# Shaping a nanobody against a DUF559 protein

An aspartate on a helix of the target, a DUF559 domain-containing protein from Bacteroidota, forms a salt bridge with the starting nanobody. Around this charged landmark lie further helices, loops and strands. Every structure and outcome here comes from computation, and no affinity is measured.

Target: MQKNCFGCNSCIGYEVLNYSILNFNYPLCINCQSWFKTTAQKATKEALDLYFELRKRGVPAELEKWDGFKTIDIAIVEARINIEIDGMQHSFSPVQARSDLMRTYYSFMKGYYTLRIPNQLVRFHLEETADMITDILSEGARKNKRY

Starting nanobody: DVQLVESGGGLVQAGGSLRLSCAASGFSFRHYNMYWGRQAPGKGREWVSGINAIDGRTAYASSVKGRFTISRDNAKNTLYLQMNNLKPEDTALYYCVKSEGYYDLDKFVPSEYDYWGQGTQVTVSS

Folding the sequences together gives this model.
Amino acid sequence: MQKNCFGCNSCIGYEVLNYSILNFNYPLCINCQSWFKTTAQKATKEALDLYFELRKRGVPAELEKWDGFKTIDIAIVEARINIEIDGMQHSFSPVQARSDLMRTYYSFMKGYYTLRIPNQLVRFHLEETADMITDILSEGARKNKRY
Amino acid sequence: DVQLVESGGGLVQAGGSLRLSCAASGFSFRHYNMYWGRQAPGKGREWVSGINAIDGRTAYASSVKGRFTISRDNAKNTLYLQMNNLKPEDTALYYCVKSEGYYDLDKFVPSEYDYWGQGTQVTVSS
Repeated sequence: MQKNCFGCNSCIGYEVLNYSILNFNYPLCINCQSWFKTTAQKATKEALDLYFELRKRGVPAELEKWDGFKTIDIAIVEARINIEIDGMQHSFSPVQARSDLMRTYYSFMKGYYTLRIPNQLVRFHLEETADMITDILSEGARKNKRY
Repeated sequence: DVQLVESGGGLVQAGGSLRLSCAASGFSFRHYNMYWGRQAPGKGREWVSGINAIDGRTAYASSVKGRFTISRDNAKNTLYLQMNNLKPEDTALYYCVKSEGYYDLDKFVPSEYDYWGQGTQVTVSS
């Protein structure tokens, strides 16, 4: 059984694939497994799922991107869009809500738009969420080409 | 289910042109990068071209650059390959491909998990 690596598109053989699915839940080549252990382990399952769905669609998403102020769940630098995936606890804490506002303000001052997405939307409507984000990016690309 | 149906192949003399089509169904076509691959007799599958879902950017193998043009019509769920100035070395079975993983536009990696059409034969005579 053969599959392409979700991280770099290289072909991965049966033994590497089987190990990767068992240990990381994604098809990753040996090099991308190393990246996963050092970088992606900090990400939530929702962030990883959305990240890979966006990359399947050709979106140049970056996972766990440090922006100089905080770590962004998913950044799309070319489009100047940050994606933050929020759990229920963000809605119930004034301290967390203020922190989220300050993070959004910092991103805005650097010329980025922040999409805040409830983790339930990612968890239960993953493909639809990825499709909607891709539509937003496509619309932005079309408008940048107007003359 | 994902279905990819290629058409437009045939026999053509060197220097001629063909336009391949790929009708896609069973997935949200406009949201995915799409690719053309080919397999010459006795050789492995090779990447030919790709087109980005987001901005329509295209990429081509060096052997076909300047002669082939990939395009898509999202309203018709159809991928195209315009092939001009065909050469005998272009003889191959041409495949429409939807990938199961992230790919750069200019790189294909053959996989049973990728969705491939049946292919359409292009034969270029001397």

Numbering is sequential along each chain, not by an antibody scheme. Swaps are always in the binder, and each mutant is built on the running best.

## 1. Y102D/P110W

In CDR3, Tyr102 packs against target Arg55 and hydrogen-bonds through its backbone to Asn9. Pro110 grazes target Asn4. Do these swaps affect binding?

Result: They seem to, as predicted binding weakens sharply. No reliable pose emerges. Aspartate may pack poorly, or tryptophan may crowd the loop.

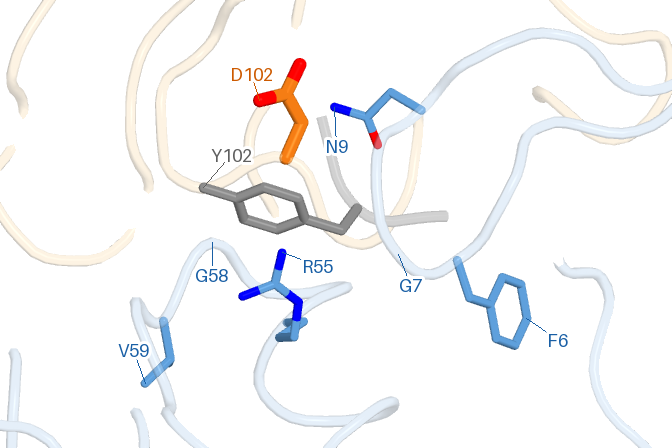
Y102D laid onto the earlier pose near target Asn9 and Arg55, with the old side chain gray, the new one orange and target residues blue. The close-ups each come from a single predicted structure, whose polar contacts are dashed; the discussion ignores those that don't recur across predictions.

## 2. D55L/Y113F

The backbone of CDR2's Asp55 bonds to target Lys145, while CDR3's Tyr113 rests on target Met1, Gln2, Lys3 and Leu17. Does this mutant improve on the running best?

Result: No, predicted binding declines, and the pose is uncertain. The old contacts do not explain why, since both backbone and ring remain available.

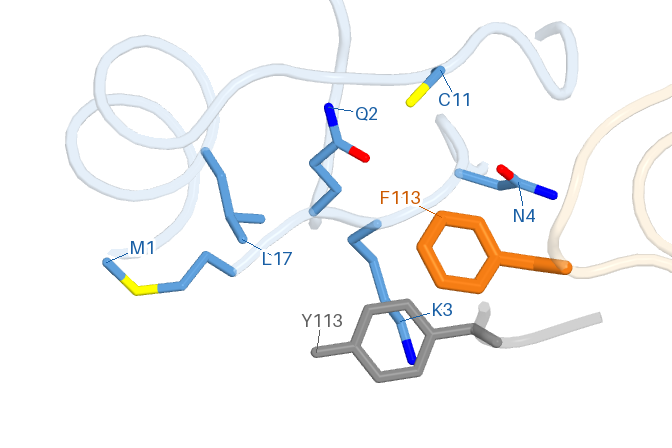
Y113F beside target Met1, Gln2, Lys3 and Leu17.

## 3. I54Y/P110L

CDR2's Ile54 sits against target Val59, Thr134 and Leu137, and Pro110 skims Asn4. Is this a stronger binder, a weaker one or no change?

Result: A stronger binder in the prediction, and the new running best. Tyr54 covers target Val59, Pro60, Glu78, Leu137 and Ala141, hydrogen-bonding to Glu78 and, by its backbone, to Ser138. Leu110 only brushes target Asn9. A ring tipped with a hydroxyl plausibly suits this greasy patch with an acidic rim, though neither swap is tested alone.

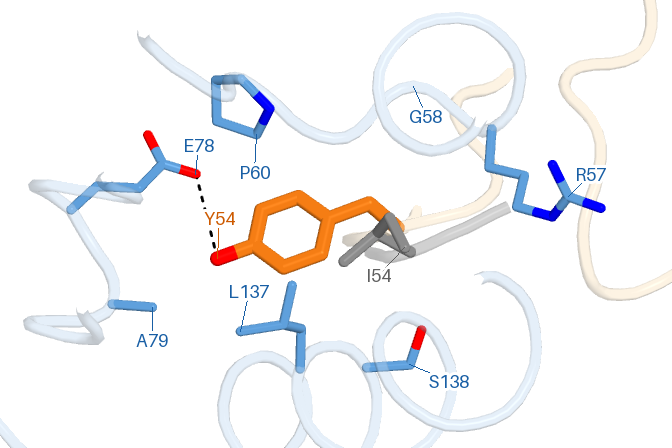
I54Y among target Pro60, Glu78, Leu137 and Ser138.

## 4. G101P/Y102I/D114Y

In CDR3, Gly101's backbone bonds to target Asn9, Tyr102 lies on Cys8 and Arg55, and Asp114 hydrogen-bonds to Asn4 and Asn9. Does the mutant at least match the running best?

Result: No, it is predicted to fall far short, with no dependable pose. Proline may distort the backbone, and losing Asp114 may strip the target asparagines of a partner.

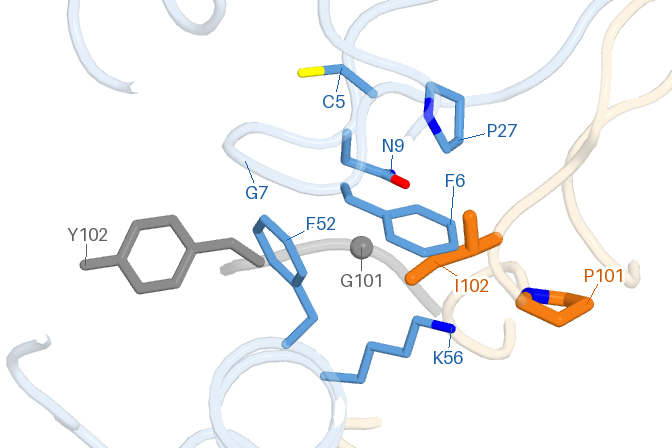
Y102I/G101P laid onto the earlier pose near target Phe6, Gly7 and Asn9.

## 5. R30Y/S99F

CDR1's Arg30 makes the salt bridge with target Asp135, and CDR3's Ser99 hydrogen-bonds to target Asn9. Does binding respond to these swaps?

Result: It seems to, weakening greatly in the model. The binder has no clear placement. Tyrosine cannot supply the charge, nor phenylalanine the hydroxyl, and either loss could matter.

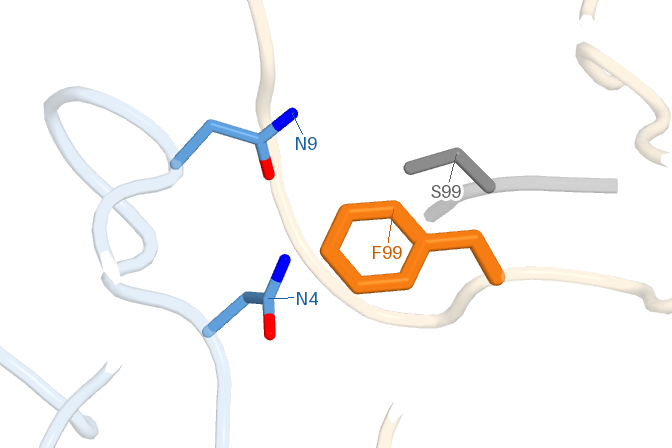
S99F beside target Asn4 and Asn9.

## 6. Y54E/S99K/G101P/Y102L

Tyr54 covers the target's Val59 patch and bonds to Glu78. Ser99 and Gly101 hold target Asn9, and Tyr102 meets Cys8 and Arg55. Is binding improved over the running best?

Result: No, computed binding drops steeply, and no pose is trustworthy. Among several possible causes, Glu54 would bring a negative charge close to target Glu78.

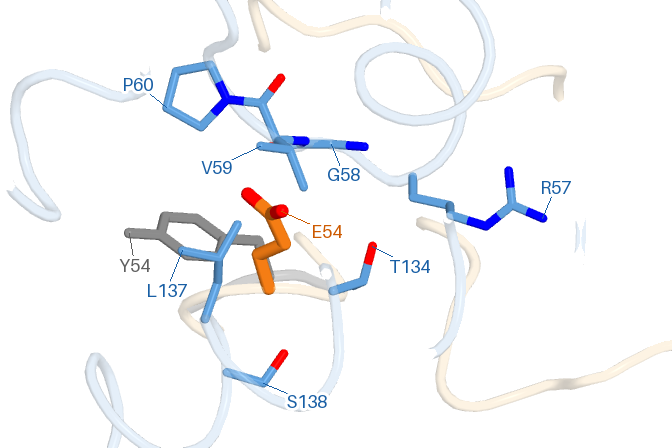
Y54E laid onto the earlier pose near target Val59, Pro60 and Leu137.

## 7. S28E/Y32F/E100R/L110Q

CDR1's Tyr32 packs on target Lys56 and Arg57, hydrogen-bonding to the latter. The others make glancing contact with the target: Ser28 at Asp131, Glu100 at Asn9 and Lys56, Leu110 at Asn9. Stronger, weaker or unchanged?

Result: A much weaker predicted binder, without a settled pose. Like charges may be responsible, with Glu28 near target Asp131 and Arg100 near target Lys56.

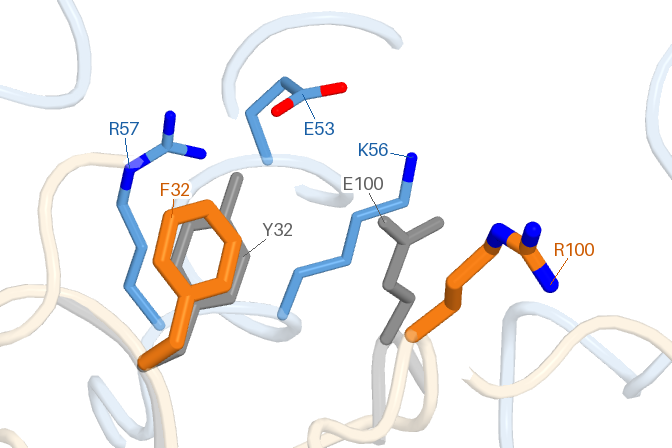
Y32F/E100R near target Glu53, Lys56 and Arg57.

## 8. R30S/D114S

Arg30 pairs with target Asp135, and Asp114 bonds to target Asn4 and Asn9. Does this mutant clear the bar set by the running best?

Result: No, it misses by a wide predicted margin, and its placement is unresolved. Serine is uncharged and probably too short to replace these polar links.

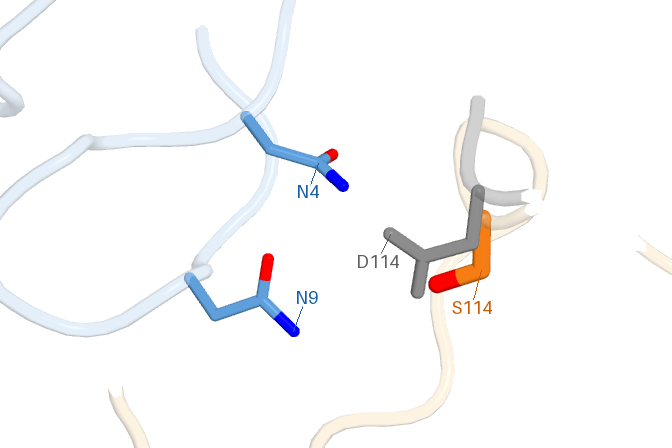
D114S beside target Asn4 and Asn9.

## 9. Y32R/N52Y/D55R/S111N

Tyr32 leans on target Lys56 and Arg57, and CDR2's Asn52 bonds to the backbone of target Gly58. Asp55 now lies near the like-charged target Glu78, while CDR3's Ser111 bonds to target Asn4. Do the swaps affect binding?

Result: They seem to, as predicted binding improves, making this the running best. Binder Arg55 forms a salt bridge with target Glu78, hydrogen-bonds with Leu137 and Ser138, and packs on Ser138 and Ala141. Arg32 pairs with target Glu127 despite nearing target Arg57. Tyr52 rests on target Gly58, and Asn111 on Asn4. Turning repulsion into attraction at Glu78 is a likely contributor, but the swaps share the credit.

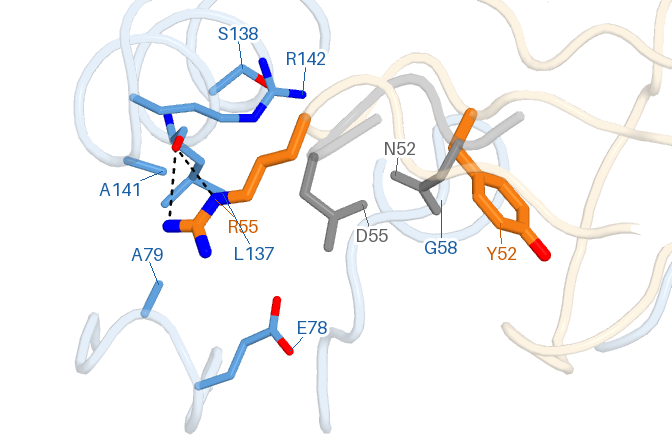
D55R/N52Y near target Gly58, Glu78, Leu137 and Ser138.

## 10. Y102V/V109A

Tyr102 now only skims target Gly7, Asn9, Arg55 and Lys56. CDR3's Val109 packs on target Asn9 and bonds to it by the backbone. Does the mutant beat the running best?

Result: No, predicted binding is on a par, and neither swap is kept. Val102 packs on target Phe6, Asn9, Arg55 and Lys56 and makes a backbone bond to Asn9, which Ala109 scarcely reaches. Gain and loss may cancel.

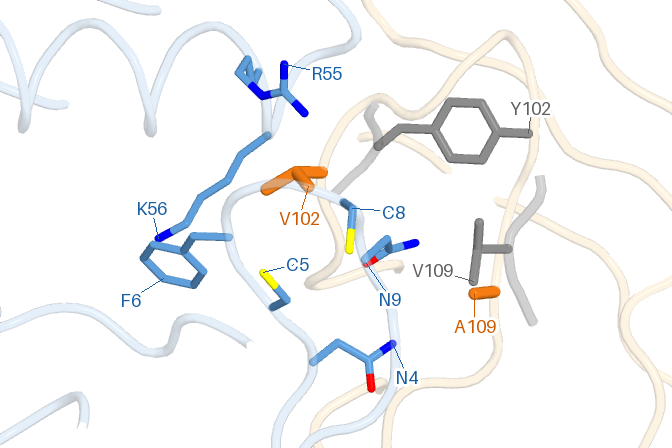
Y102V/V109A near target Phe6, Asn9, Arg55 and Lys56.

## 11. R32L/N33Y/A53D/Y54M

Arg32 pairs with target Glu127, and CDR1's Asn33 bonds to the backbone of target Lys56. Asn33 and CDR2's Ala53 press on target Arg57, while Tyr54 spans the patch up to Glu78. Which bin fits: stronger, weaker or no change?

Result: Far weaker by prediction, with no credible pose. Methionine cannot make tyrosine's hydroxyl bond, and Tyr33 may be too bulky, but the causes cannot be separated.

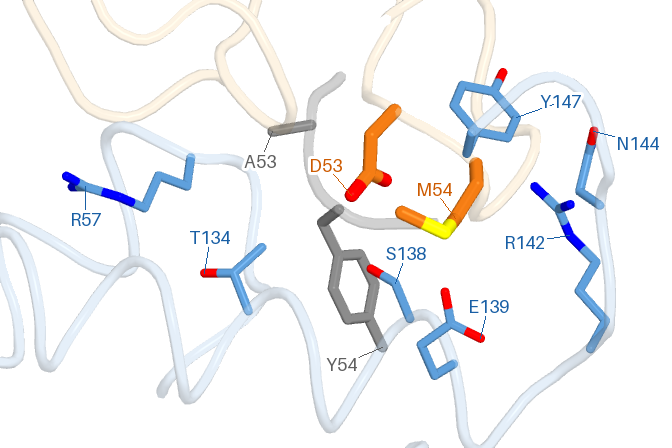
Y54M/A53D laid onto the earlier pose near target Arg57, Thr134 and Ser138.

## 12. Y54V/L105R/V109N

Tyr54 covers target Gly58 through Pro60 and Leu137, and bonds to Glu78. CDR3's Leu105 brushes target Pro60, and Val109 holds Asn9. Is the mutant at least as good as the running best?

Result: No, it is expected to bind far less well, and the pose is undetermined. Valine is probably too small to reach across the patch, though the other swaps may contribute.

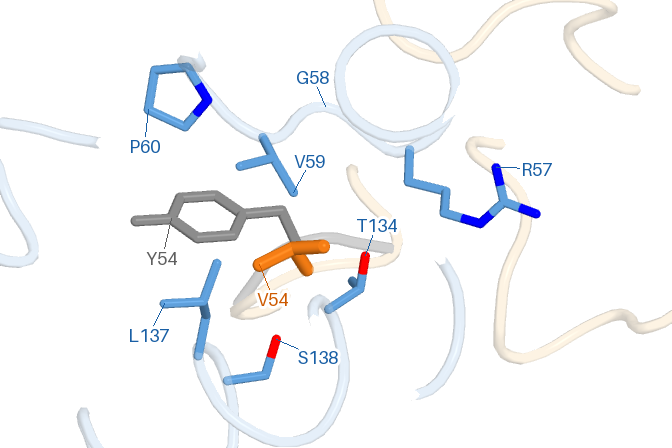
Y54V laid onto the earlier pose near target Val59, Pro60 and Leu137.

## 13. N33D/V109D

Asn33 bonds to the backbone of target Lys56 and packs on target Arg57. Val109 lies against target Asn9. Does binding change?

Result: It seems to, with a large predicted loss and no firm pose. Aspartate cannot donate a hydrogen bond as asparagine does, and burying either new charge could be costly.

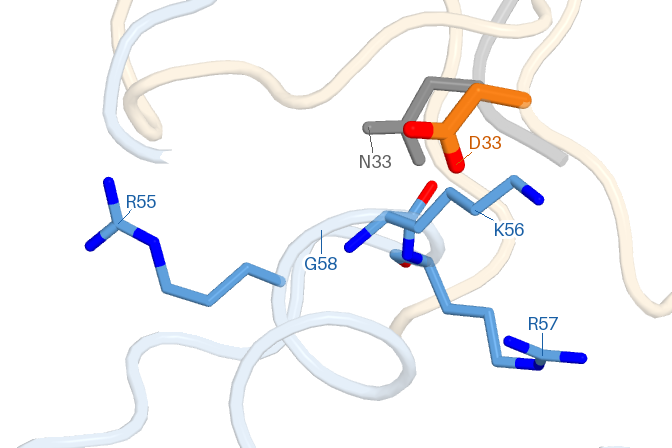
N33D beside target Arg55, Lys56 and Arg57.

## 14. Y102V/Y103M/F108P

In CDR3, Tyr102 lightly touches the target around Asn9 and Lys56. Tyr103 packs on target Arg55 and makes a backbone bond to it, while Phe108 has no lasting contact. Is this an improvement on the running best?

Result: Yes, predicted binding improves, and the mutant becomes the running best. Val102 packs on target Arg55 and bonds through its backbone to Asn9. Met103 and Pro108 make no steady contact, and Arg32 leaves both target Glu127 and Arg57. The contacts do not explain the gain well. Y102V brings none in mutant 10, so the other swaps may help by reshaping the loop.

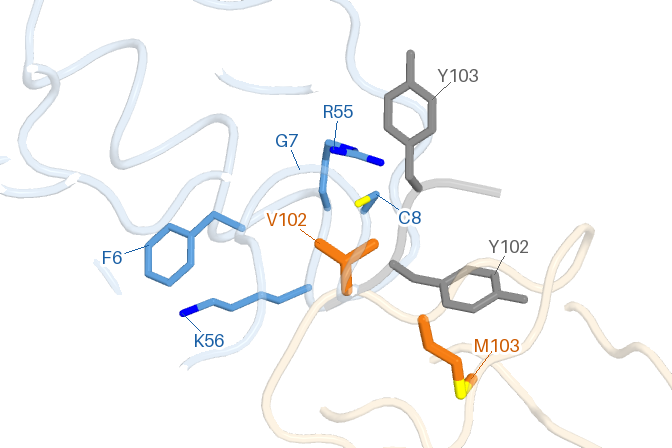
Y102V/Y103M near target Phe6, Arg55 and Lys56.

## 15. Y54I/R55T/R57Q/Y113H

In the binder's CDR2, Tyr54 hydrogen-bonds to target Glu78, and Arg55 and Arg57 form salt bridges with it. Tyr113 packs on and bonds to target Gln2. Stronger, weaker or the same?

Result: Much weaker in the model, which finds no convincing pose. Removing these partners of Glu78 together is the likeliest reason.

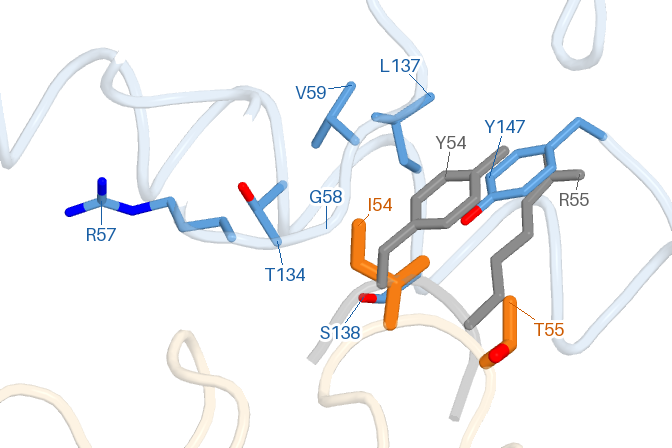
Y54I/R55T near target Val59, Leu137 and Ser138.

## 16. R30H/V102Y/N111S

Arg30 pairs with target Asp135, Val102 meets target Asn9 and Arg55, and Asn111 bonds to target Asn4. Does this mutant reach the level of the running best?

Result: No, it is predicted to fall short. His30 keeps only a hydrogen bond to Asp135. Tyr102 packs on target Gly7, Cys8 and Arg55 and still bonds to Asn9, and Ser111 still bonds to Asn4. Elsewhere, Tyr54 loses target Glu78, and binder Arg55 loses its backbone bond to Ser138. The lost salt bridge and looser CDR2 may account for the decline.

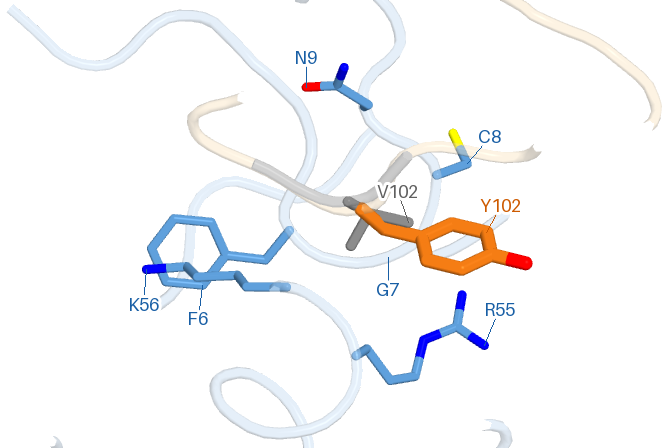
V102Y near target Gly7, Cys8, Asn9 and Arg55.

## 17. H31N/Y52Q/E100D

CDR1's His31 packs on target Asp131 and Asp135, bonding to the latter. Tyr52 rests on target Gly58, and Glu100 grazes Lys56. Do the swaps make a difference?

Result: They seem to, as predicted binding weakens. Asn31 keeps the bond to Asp135 but packs only on Asp131. Gln52 and Asp100 retain the old contacts, and Arg32 gains salt bridges to target Glu127 and Asp131 while nearing target Arg57. Losing the rings may cost packing, though the contacts give no clear answer.

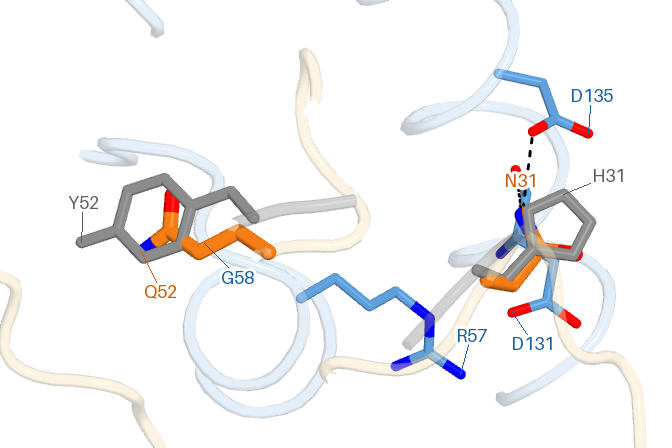
H31N/Y52Q near target Gly58, Asp131 and Asp135.

## What the target wants

Mutant 14 is the best overall, carrying I54Y/P110L, Y32R/N52Y/D55R/S111N and Y102V/Y103M/F108P. It is predicted to bind far better than the start, with moderate confidence in its interface.

Final nanobody: DVQLVESGGGLVQAGGSLRLSCAASGFSFRHRNMYWGRQAPGKGREWVSGIYAYRGRTAYASSVKGRFTISRDNAKNTLYLQMNNLKPEDTALYYCVKSEGVMDLDKPVLNEYDYWGQGTQVTVSS

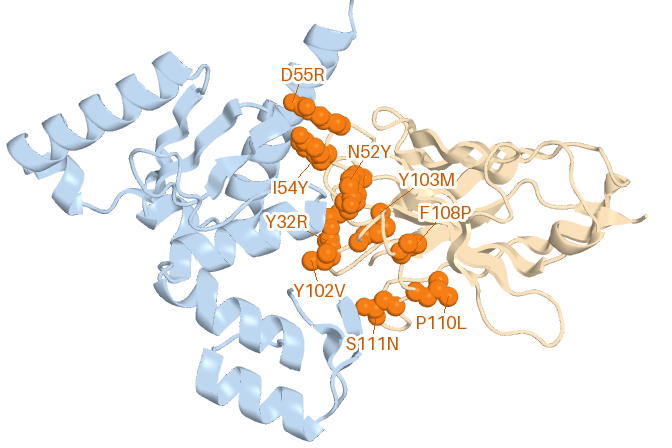
The final complex, with the target pale blue, the binder pale orange and side chains that differ from the start as orange spheres.

Swaps always come in groups here, so each preference is an inference. In CDR2, the predictions favor tyrosine at 54, covering the target's Val59, Pro60 and Leu137 patch and reaching Glu78. They also favor arginines at binder positions 55 and 57 to pair with that glutamate, and a ring at 52 over target Gly58.

In CDR1, they favor Arg30 and His31 against target Asp135, and a neutral Asn33 at the backbone of target Lys56. In CDR3, a compact Val102 suits target Asn9 and Arg55, while polar Asn111 and Tyr113 meet target Asn4 and Gln2.

The predictions argue against acids near target Glu78, giving up the salt bridge to Asp135, and replacing the binder's Tyr54. Mutants with proline at 101, aspartate at 33 or 109, or a replacement for Ser99 or Asp114 also fare poorly, so those swaps are best avoided.